A histidine at the end of a short N-terminal stretch of helix is the landmark of this site, which lies on an archaeal Roadblock/LAMTOR2 domain-containing protein. The binder is a nanobody. All structures and binding outcomes here are computed, not measured.

Target: MIENVVRAYTHLPGVVESWMQKLDGTMIAPSRDGVNGVRSWTTAERLARESGLGQLQEWWIESDQGAVIASKTGDDSLLWLKTDSPRRLGRCAHEVRRTRSDLANLLR

Starting nanobody: QLQLVESGGGLVQAGGSMRLSCAASGTIIDYSMGWHRQAPGKQRELVAKIAFFLIYYDDSVKGRFTISRDNTKNTVYLQMNSLKVEDTAVYYCAAQSWTNSALTYWGQGTQVTVSS

Here is the predicted structure of the unmutated complex.
Amino acid sequence: MIENVVRAYTHLPGVVESWMQKLDGTMIAPSRDGVNGVRSWTTAERLARESGLGQLQEWWIESDQGAVIASKTGDDSLLWLKTDSPRRLGRCAHEVRRTRSDLANLLR
Amino acid sequence: QLQLVESGGGLVQAGGSMRLSCAASGTIIDYSMGWHRQAPGKQRELVAKIAFFLIYYDDSVKGRFTISRDNTKNTVYLQMNSLKVEDTAVYYCAAQSWTNSALTYWGQGTQVTVSS
Repeated sequence: MIENVVRAYTHLPGVVESWMQKLDGTMIAPSRDGVNGVRSWTTAERLARESGLGQLQEWWIESDQGAVIASKTGDDSLLWLKTDSPRRLGRCAHEVRRTRSDLANLLR
Repeated sequence: QLQLVESGGGLVQAGGSMRLSCAASGTIIDYSMGWHRQAPGKQRELVAKIAFFLIYYDDSVKGRFTISRDNTKNTVYLQMNSLKVEDTAVYYCAAQSWTNSALTYWGQGTQVTVSS
């Protein structure tokens, strides 16, 4: 169930890859070896705390060839989306936020 | 070999409403289900798509059209409200596999004509 739901994000216009992993490094849904976002998340989470922003909920990278969105889902999991265009970032981020609790409910 | 059959199309006055149905020959729970449309002389365009709790609408129909599905009947619906002449097109149901992206099944289409 969870694997197919995570894959379904690639059927949103502009999303070319989606994956989900736990903060402990365990892959939950479609993964590539060598794709490990946990270190980047941990670094960004520390920056958010040190800057007085509280707990990190999401961060993203916008680049000339596309964007990556990382979103905390549930207590210990991250959803990642990769887009084929930087112009898609806002719409994709909106959908991630809108569906976050629905996705988190599947992790239980 | 999933077969899709659209129904519910026809003639409607601008401002009116219409509901399209797409009956599938098998289970649709593992597909991204969508409605596309093609007006004369134009390319086929995605109108709405549904997969689990993920829903997408083209900007031209957002707020007026609603996609829904009934997995027990293997049926997808498109409720179209506040119809405009610009919505006139042949509407196609599509089923796309997310595990094999080359697998897309299409219905034969149903004509929707909106008159002023």

Numbering is sequential along each chain, with no antibody scheme. The nanobody surrounds that histidine, His11, with Ser32, Lys49, Gln96 and Trp98. Its CDR2 residues Phe52, Phe53 and Leu54 lie across the target's N- and C-terminal helices, and its framework Asp59 forms a salt bridge with target Arg91. All substitutions are in the nanobody, each design being made from the running best and compared with it.

The first design is Ser32Arg in CDR1, where the serine rests against target His11 and hydrogen-bonds to it. This is predicted to weaken binding greatly. No reliable pose emerges, but arginine may be too long for the space.

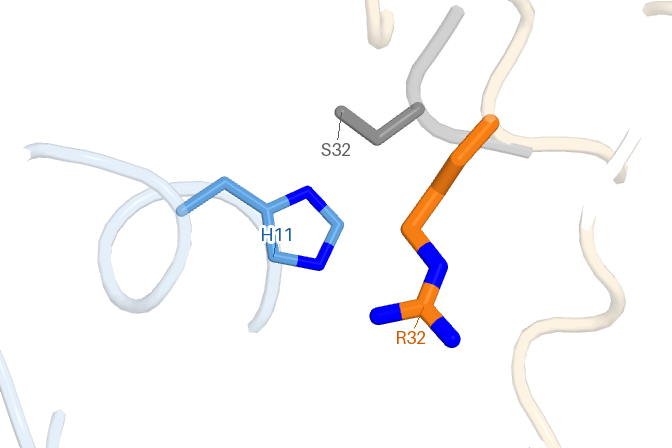
Ser32Arg beside target His11, with the old side chain gray, the new one orange and the target blue. Throughout, dashed lines are the polar contacts of just the one model drawn; a bond that most other predictions lack is treated as absent in the text.

Ser32Leu/Phe53Ser/Ser97Thr changes the same serine, along with CDR3 Ser97, which grazes His11, and Phe53. That ring contacts target Val5, Thr99, Asp102 and Leu103, while its backbone hydrogen-bonds to target Arg98. Predicted binding is much weaker, and the model cannot place the nanobody with confidence. Losing the ring is a plausible cause, though the substitutions cannot be separated.

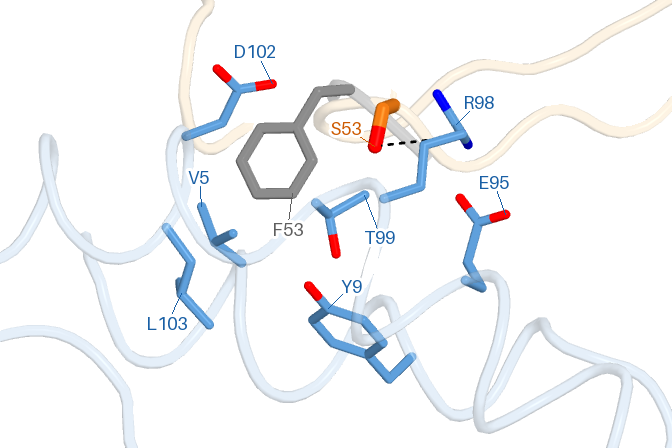
Phe53Ser among target Val5, Arg98, Thr99, Asp102 and Leu103.

Tyr56Ile replaces a CDR2 ring lying against target Pro13. It is predicted to weaken binding. The pose is uncertain, but aromatic faces pair well with proline, and a branched aliphatic group probably fits less well.

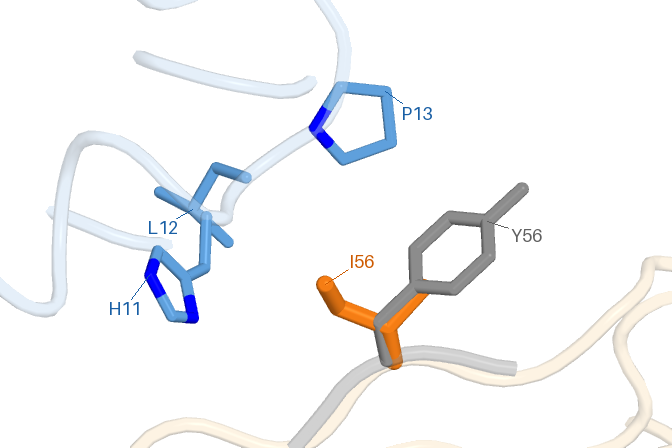
Tyr56Ile near target His11, Leu12 and Pro13.

In Tyr57Val/Ser97Asn/Trp98Thr, the CDR2 tyrosine has no steady target contact, the serine grazes His11, and the CDR3 tryptophan covers target Asn4, Arg7, Ala8 and His11. The combination is predicted to strengthen binding greatly and becomes the running best. The Val57 backbone now hydrogen-bonds to target Arg91, while Asn97 and Thr98 only brush the target. Shedding the bulky indole may let CDR2 settle better, but no single substitution can take the credit.

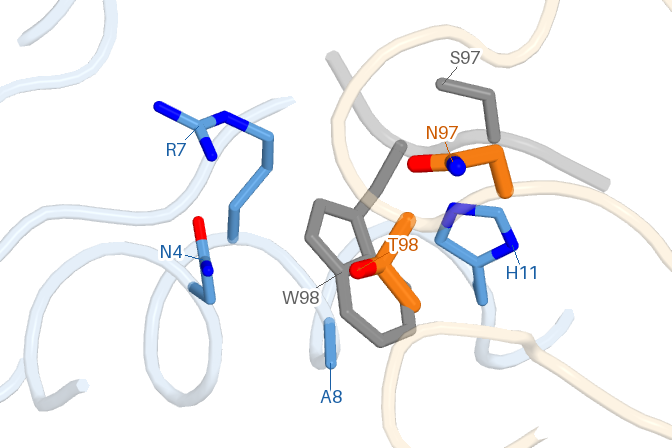
Trp98Thr and Ser97Asn with target Asn4, Arg7, Ala8 and His11.

On this background, Ser32Asp alters a serine that still leans on target His11. Modelled binding weakens sharply, leaving no trustworthy pose. Aspartate is fairly small, so the cost may lie in partly burying its charge.

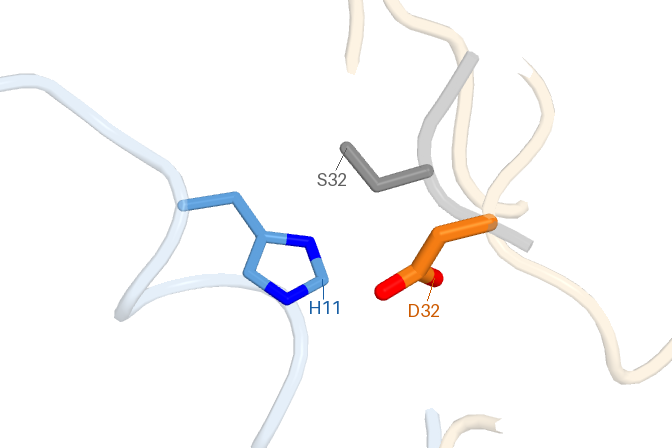
Ser32Asp next to target His11.

Phe53Val shrinks the side chain that spans target Val5, Thr99, Asp102 and Leu103. The prediction is far weaker binding. There is no dependable structure to inspect, but valine is probably too short to bridge the two helices.

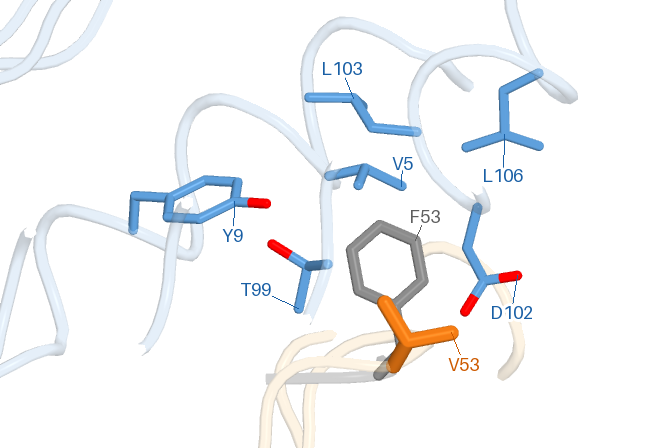
Phe53Val amid target Val5, Tyr9, Thr99, Asp102, Leu103 and Leu106.

Phe53Arg/Leu54Ile/Ile55Gln replaces that ring and the next two CDR2 residues. Leu54 sits against target Ala8, Tyr9, Leu12, Glu95 and Thr99, and the Ile55 backbone hydrogen-bonds to Glu95. Together they are predicted to weaken binding severely, and the pose is unresolved. A charge in a largely nonpolar groove is one suspect, and altered branching at position 54 is another.

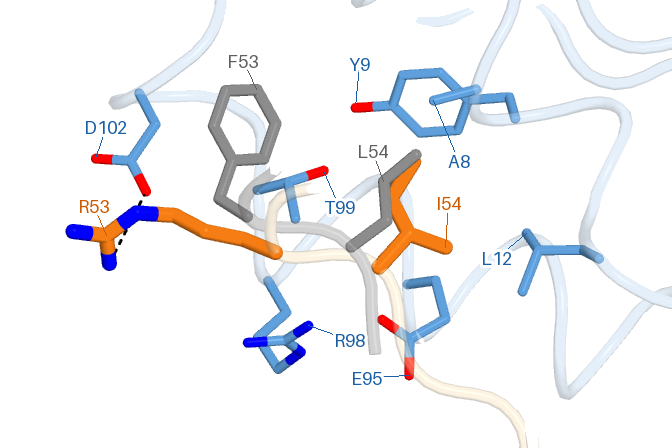
Leu54Ile and Phe53Arg with target Ala8, Tyr9, Leu12, Glu95, Thr99 and Asp102.

Ser32His puts an imidazole where the serine meets target His11. Binding is expected to weaken greatly. The model settles on no clear arrangement, so crowding is only an inference.

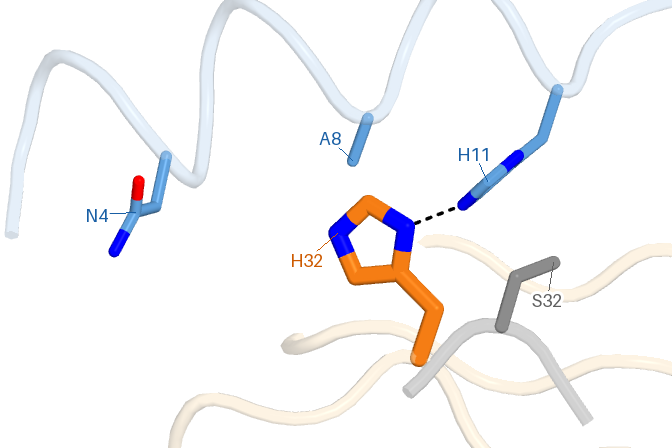
Ser32His near target Asn4, Ala8 and His11.

Ile55Thr changes a residue whose contact with target Glu95 is a backbone hydrogen bond. It is predicted to weaken binding greatly. Thr55 keeps that bond, so the contacts do not explain the result. Perhaps isoleucine helps hold CDR2 in shape.

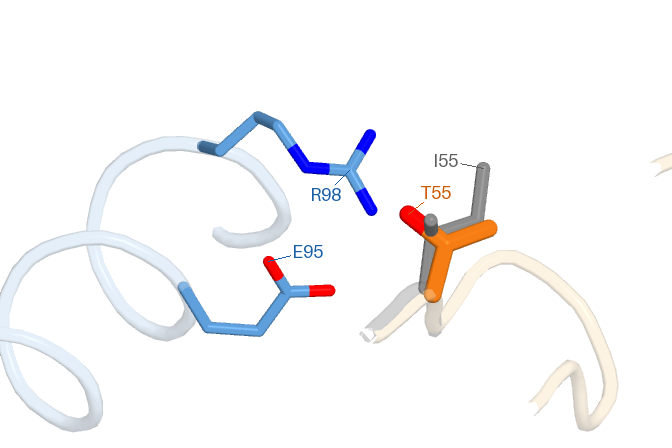
Ile55Thr beside target Glu95 and Arg98.

Ser32Gly/Phe53Tyr/Thr98Gly removes the side chain resting on His11, adds a hydroxyl to the ring between the helices, and strips the threonine that brushes target Asn4, Arg7, Ala8 and His11. Computed binding is much weaker, with no reliable pose. The glycines could loosen their loops, or the hydroxyl could be awkward to bury.

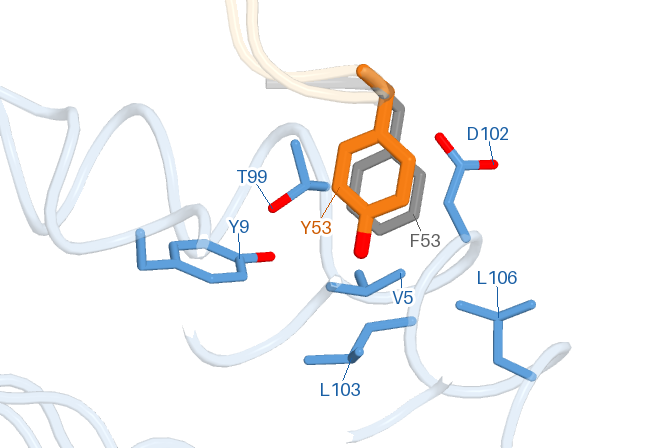
Phe53Tyr among target Val5, Tyr9, Thr99, Asp102, Leu103 and Leu106.

Thr98Ile exchanges the hydroxyl of that lightly touching CDR3 threonine for an ethyl group. This is predicted to strengthen binding, and it is carried forward in the running best. Ile98 packs against target Arg7, Ala8 and His11. The extra hydrocarbon likely suits the alanine methyl, the arginine's aliphatic stem and the histidine ring.

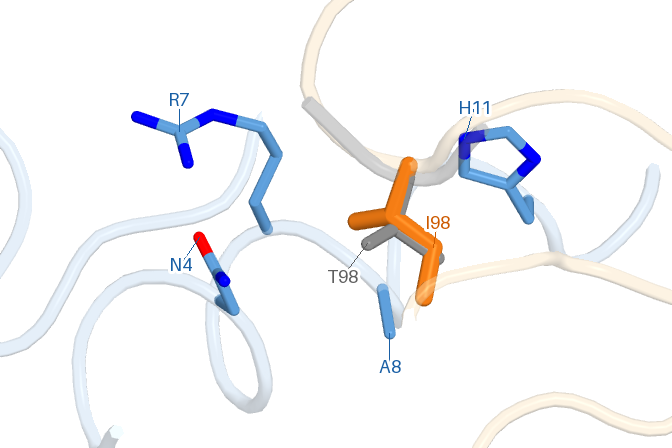
Thr98Ile facing target Asn4, Arg7, Ala8 and His11.

Ile55Thr/Ile98Leu/Thr99Glu alters that new isoleucine, the residue bonded to target Glu95, and the nanobody's own Thr99, which rests on target Arg7. Predicted binding weakens. Thr55 loses the hydrogen bond, Leu98 trades Arg7 for Asn4, and Glu99 touches Arg7 without forming a salt bridge. Elsewhere, Phe52 loses its packing against target Ala8, as does Tyr56 against target Arg91. This suggests a shifted interface, with Ile55Thr a suspect given its earlier result alone.

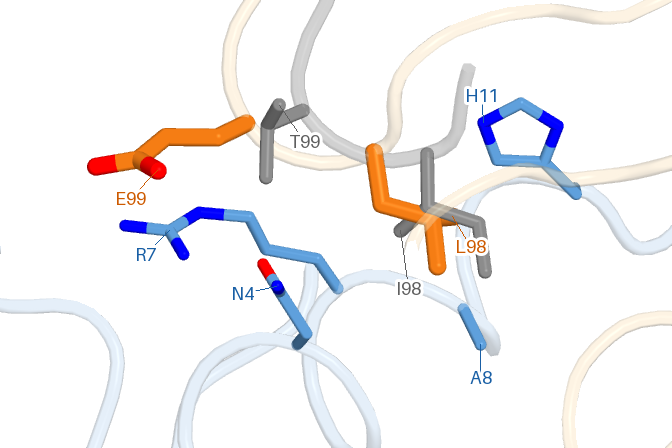
Ile98Leu and Thr99Glu with target Asn4, Arg7, Ala8 and His11.

Next is Tyr56Phe/Ile98Met/Ser101Thr. In the running best, Tyr56 contacts target Pro13 and Arg91 and hydrogen-bonds to the latter, Ile98 covers Arg7, Ala8 and His11, and CDR3 Ser101 grazes His11. The design is predicted to weaken binding greatly. Phe56 keeps the packing but lacks the hydrogen bond, Met98 loses Arg7, and Thr101 still only skims His11. Leu54 also parts from target Leu12. The missing hydroxyl and reduced packing may both contribute.

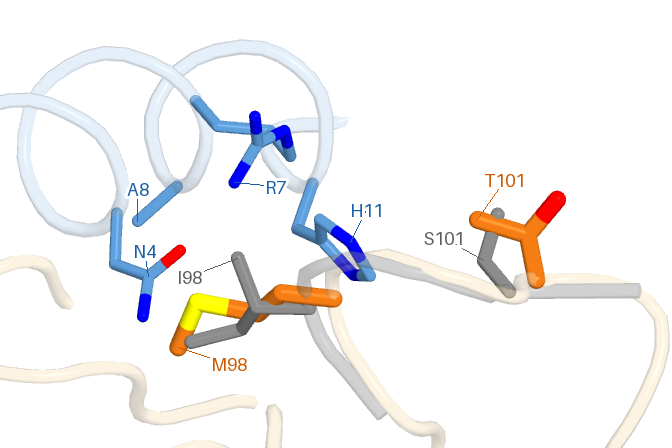
Ile98Met and Ser101Thr near target Asn4, Arg7, Ala8 and His11.

Phe53Ile puts an aliphatic side chain in place of the ring on target Val5, Thr99, Asp102 and Leu103. Weaker binding is predicted. Ile53 retains all those partners and the backbone bond to target Arg98, and Lys49 gains packing against His11, so the contacts alone do not account for the loss. Presumably isoleucine fills the groove less completely.

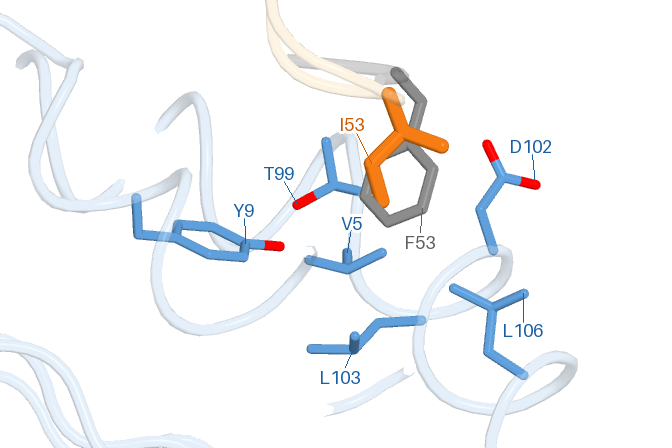
Phe53Ile amid target Val5, Tyr9, Thr99, Asp102, Leu103 and Leu106.

Phe53Thr swaps the same helix-bridging ring for a small polar group. Modelled binding weakens greatly. Only the backbone bond to target Arg98 survives, which suggests that side-chain packing supplies much of this position's value.

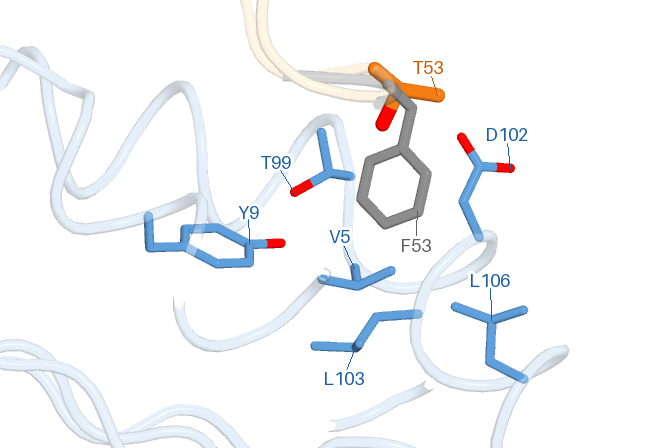
Phe53Thr with target Val5, Tyr9, Thr99, Asp102, Leu103 and Leu106.

Phe52Val replaces the neighbouring ring, which lies along target Asn4, Val5 and Ala8. It is predicted to weaken binding. Val52 reaches only Val5, and new packing between Lys49 and target His11 apparently does not compensate.

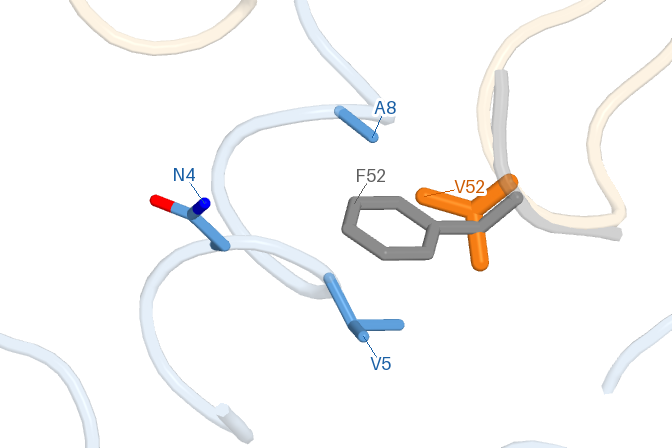
Phe52Val beside target Asn4, Val5 and Ala8.

The best design overall is Tyr57Val/Ser97Asn/Trp98Ile relative to the start. It has a confidently modelled interface and is predicted to bind much more strongly than the starting nanobody.

Final nanobody: QLQLVESGGGLVQAGGSMRLSCAASGTIIDYSMGWHRQAPGKQRELVAKIAFFLIYVDDSVKGRFTISRDNTKNTVYLQMNSLKVEDTAVYYCAAQNITNSALTYWGQGTQVTVSS

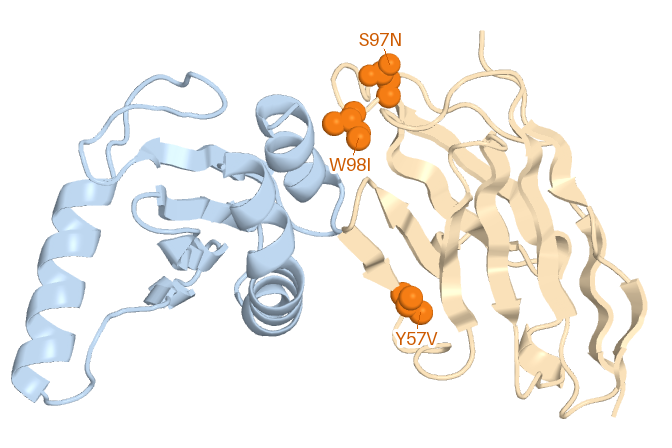
The final complex, with the target pale blue, the nanobody pale orange and side chains that differ from the start as orange spheres.

For this target, the predictions favor a hydrophobic CDR2 spanning both helices: Phe52 along the N-terminal helix, with Phe53 and Leu54 between the two. At position 53, isoleucine is predicted to cost binding, and valine or threonine much more. The models also prefer isoleucine at 55, with its backbone bonded to target Glu95, and tyrosine at 56, offering a ring to target Pro13 and a hydrogen bond to Arg91. The nanobody's Lys49 and Asp59 keep their polar links to the His11 backbone and Arg91, though neither is varied.

Around target His11, the predictions favor a small, neutral serine at 32 and a medium-sized hydrophobic isoleucine at 98, with Val57 and Asn97 supported only as part of a combination. They argue against bulk or charge at 32, smaller side chains at 52 and 53, threonine at 55 and loss of the ring at 56.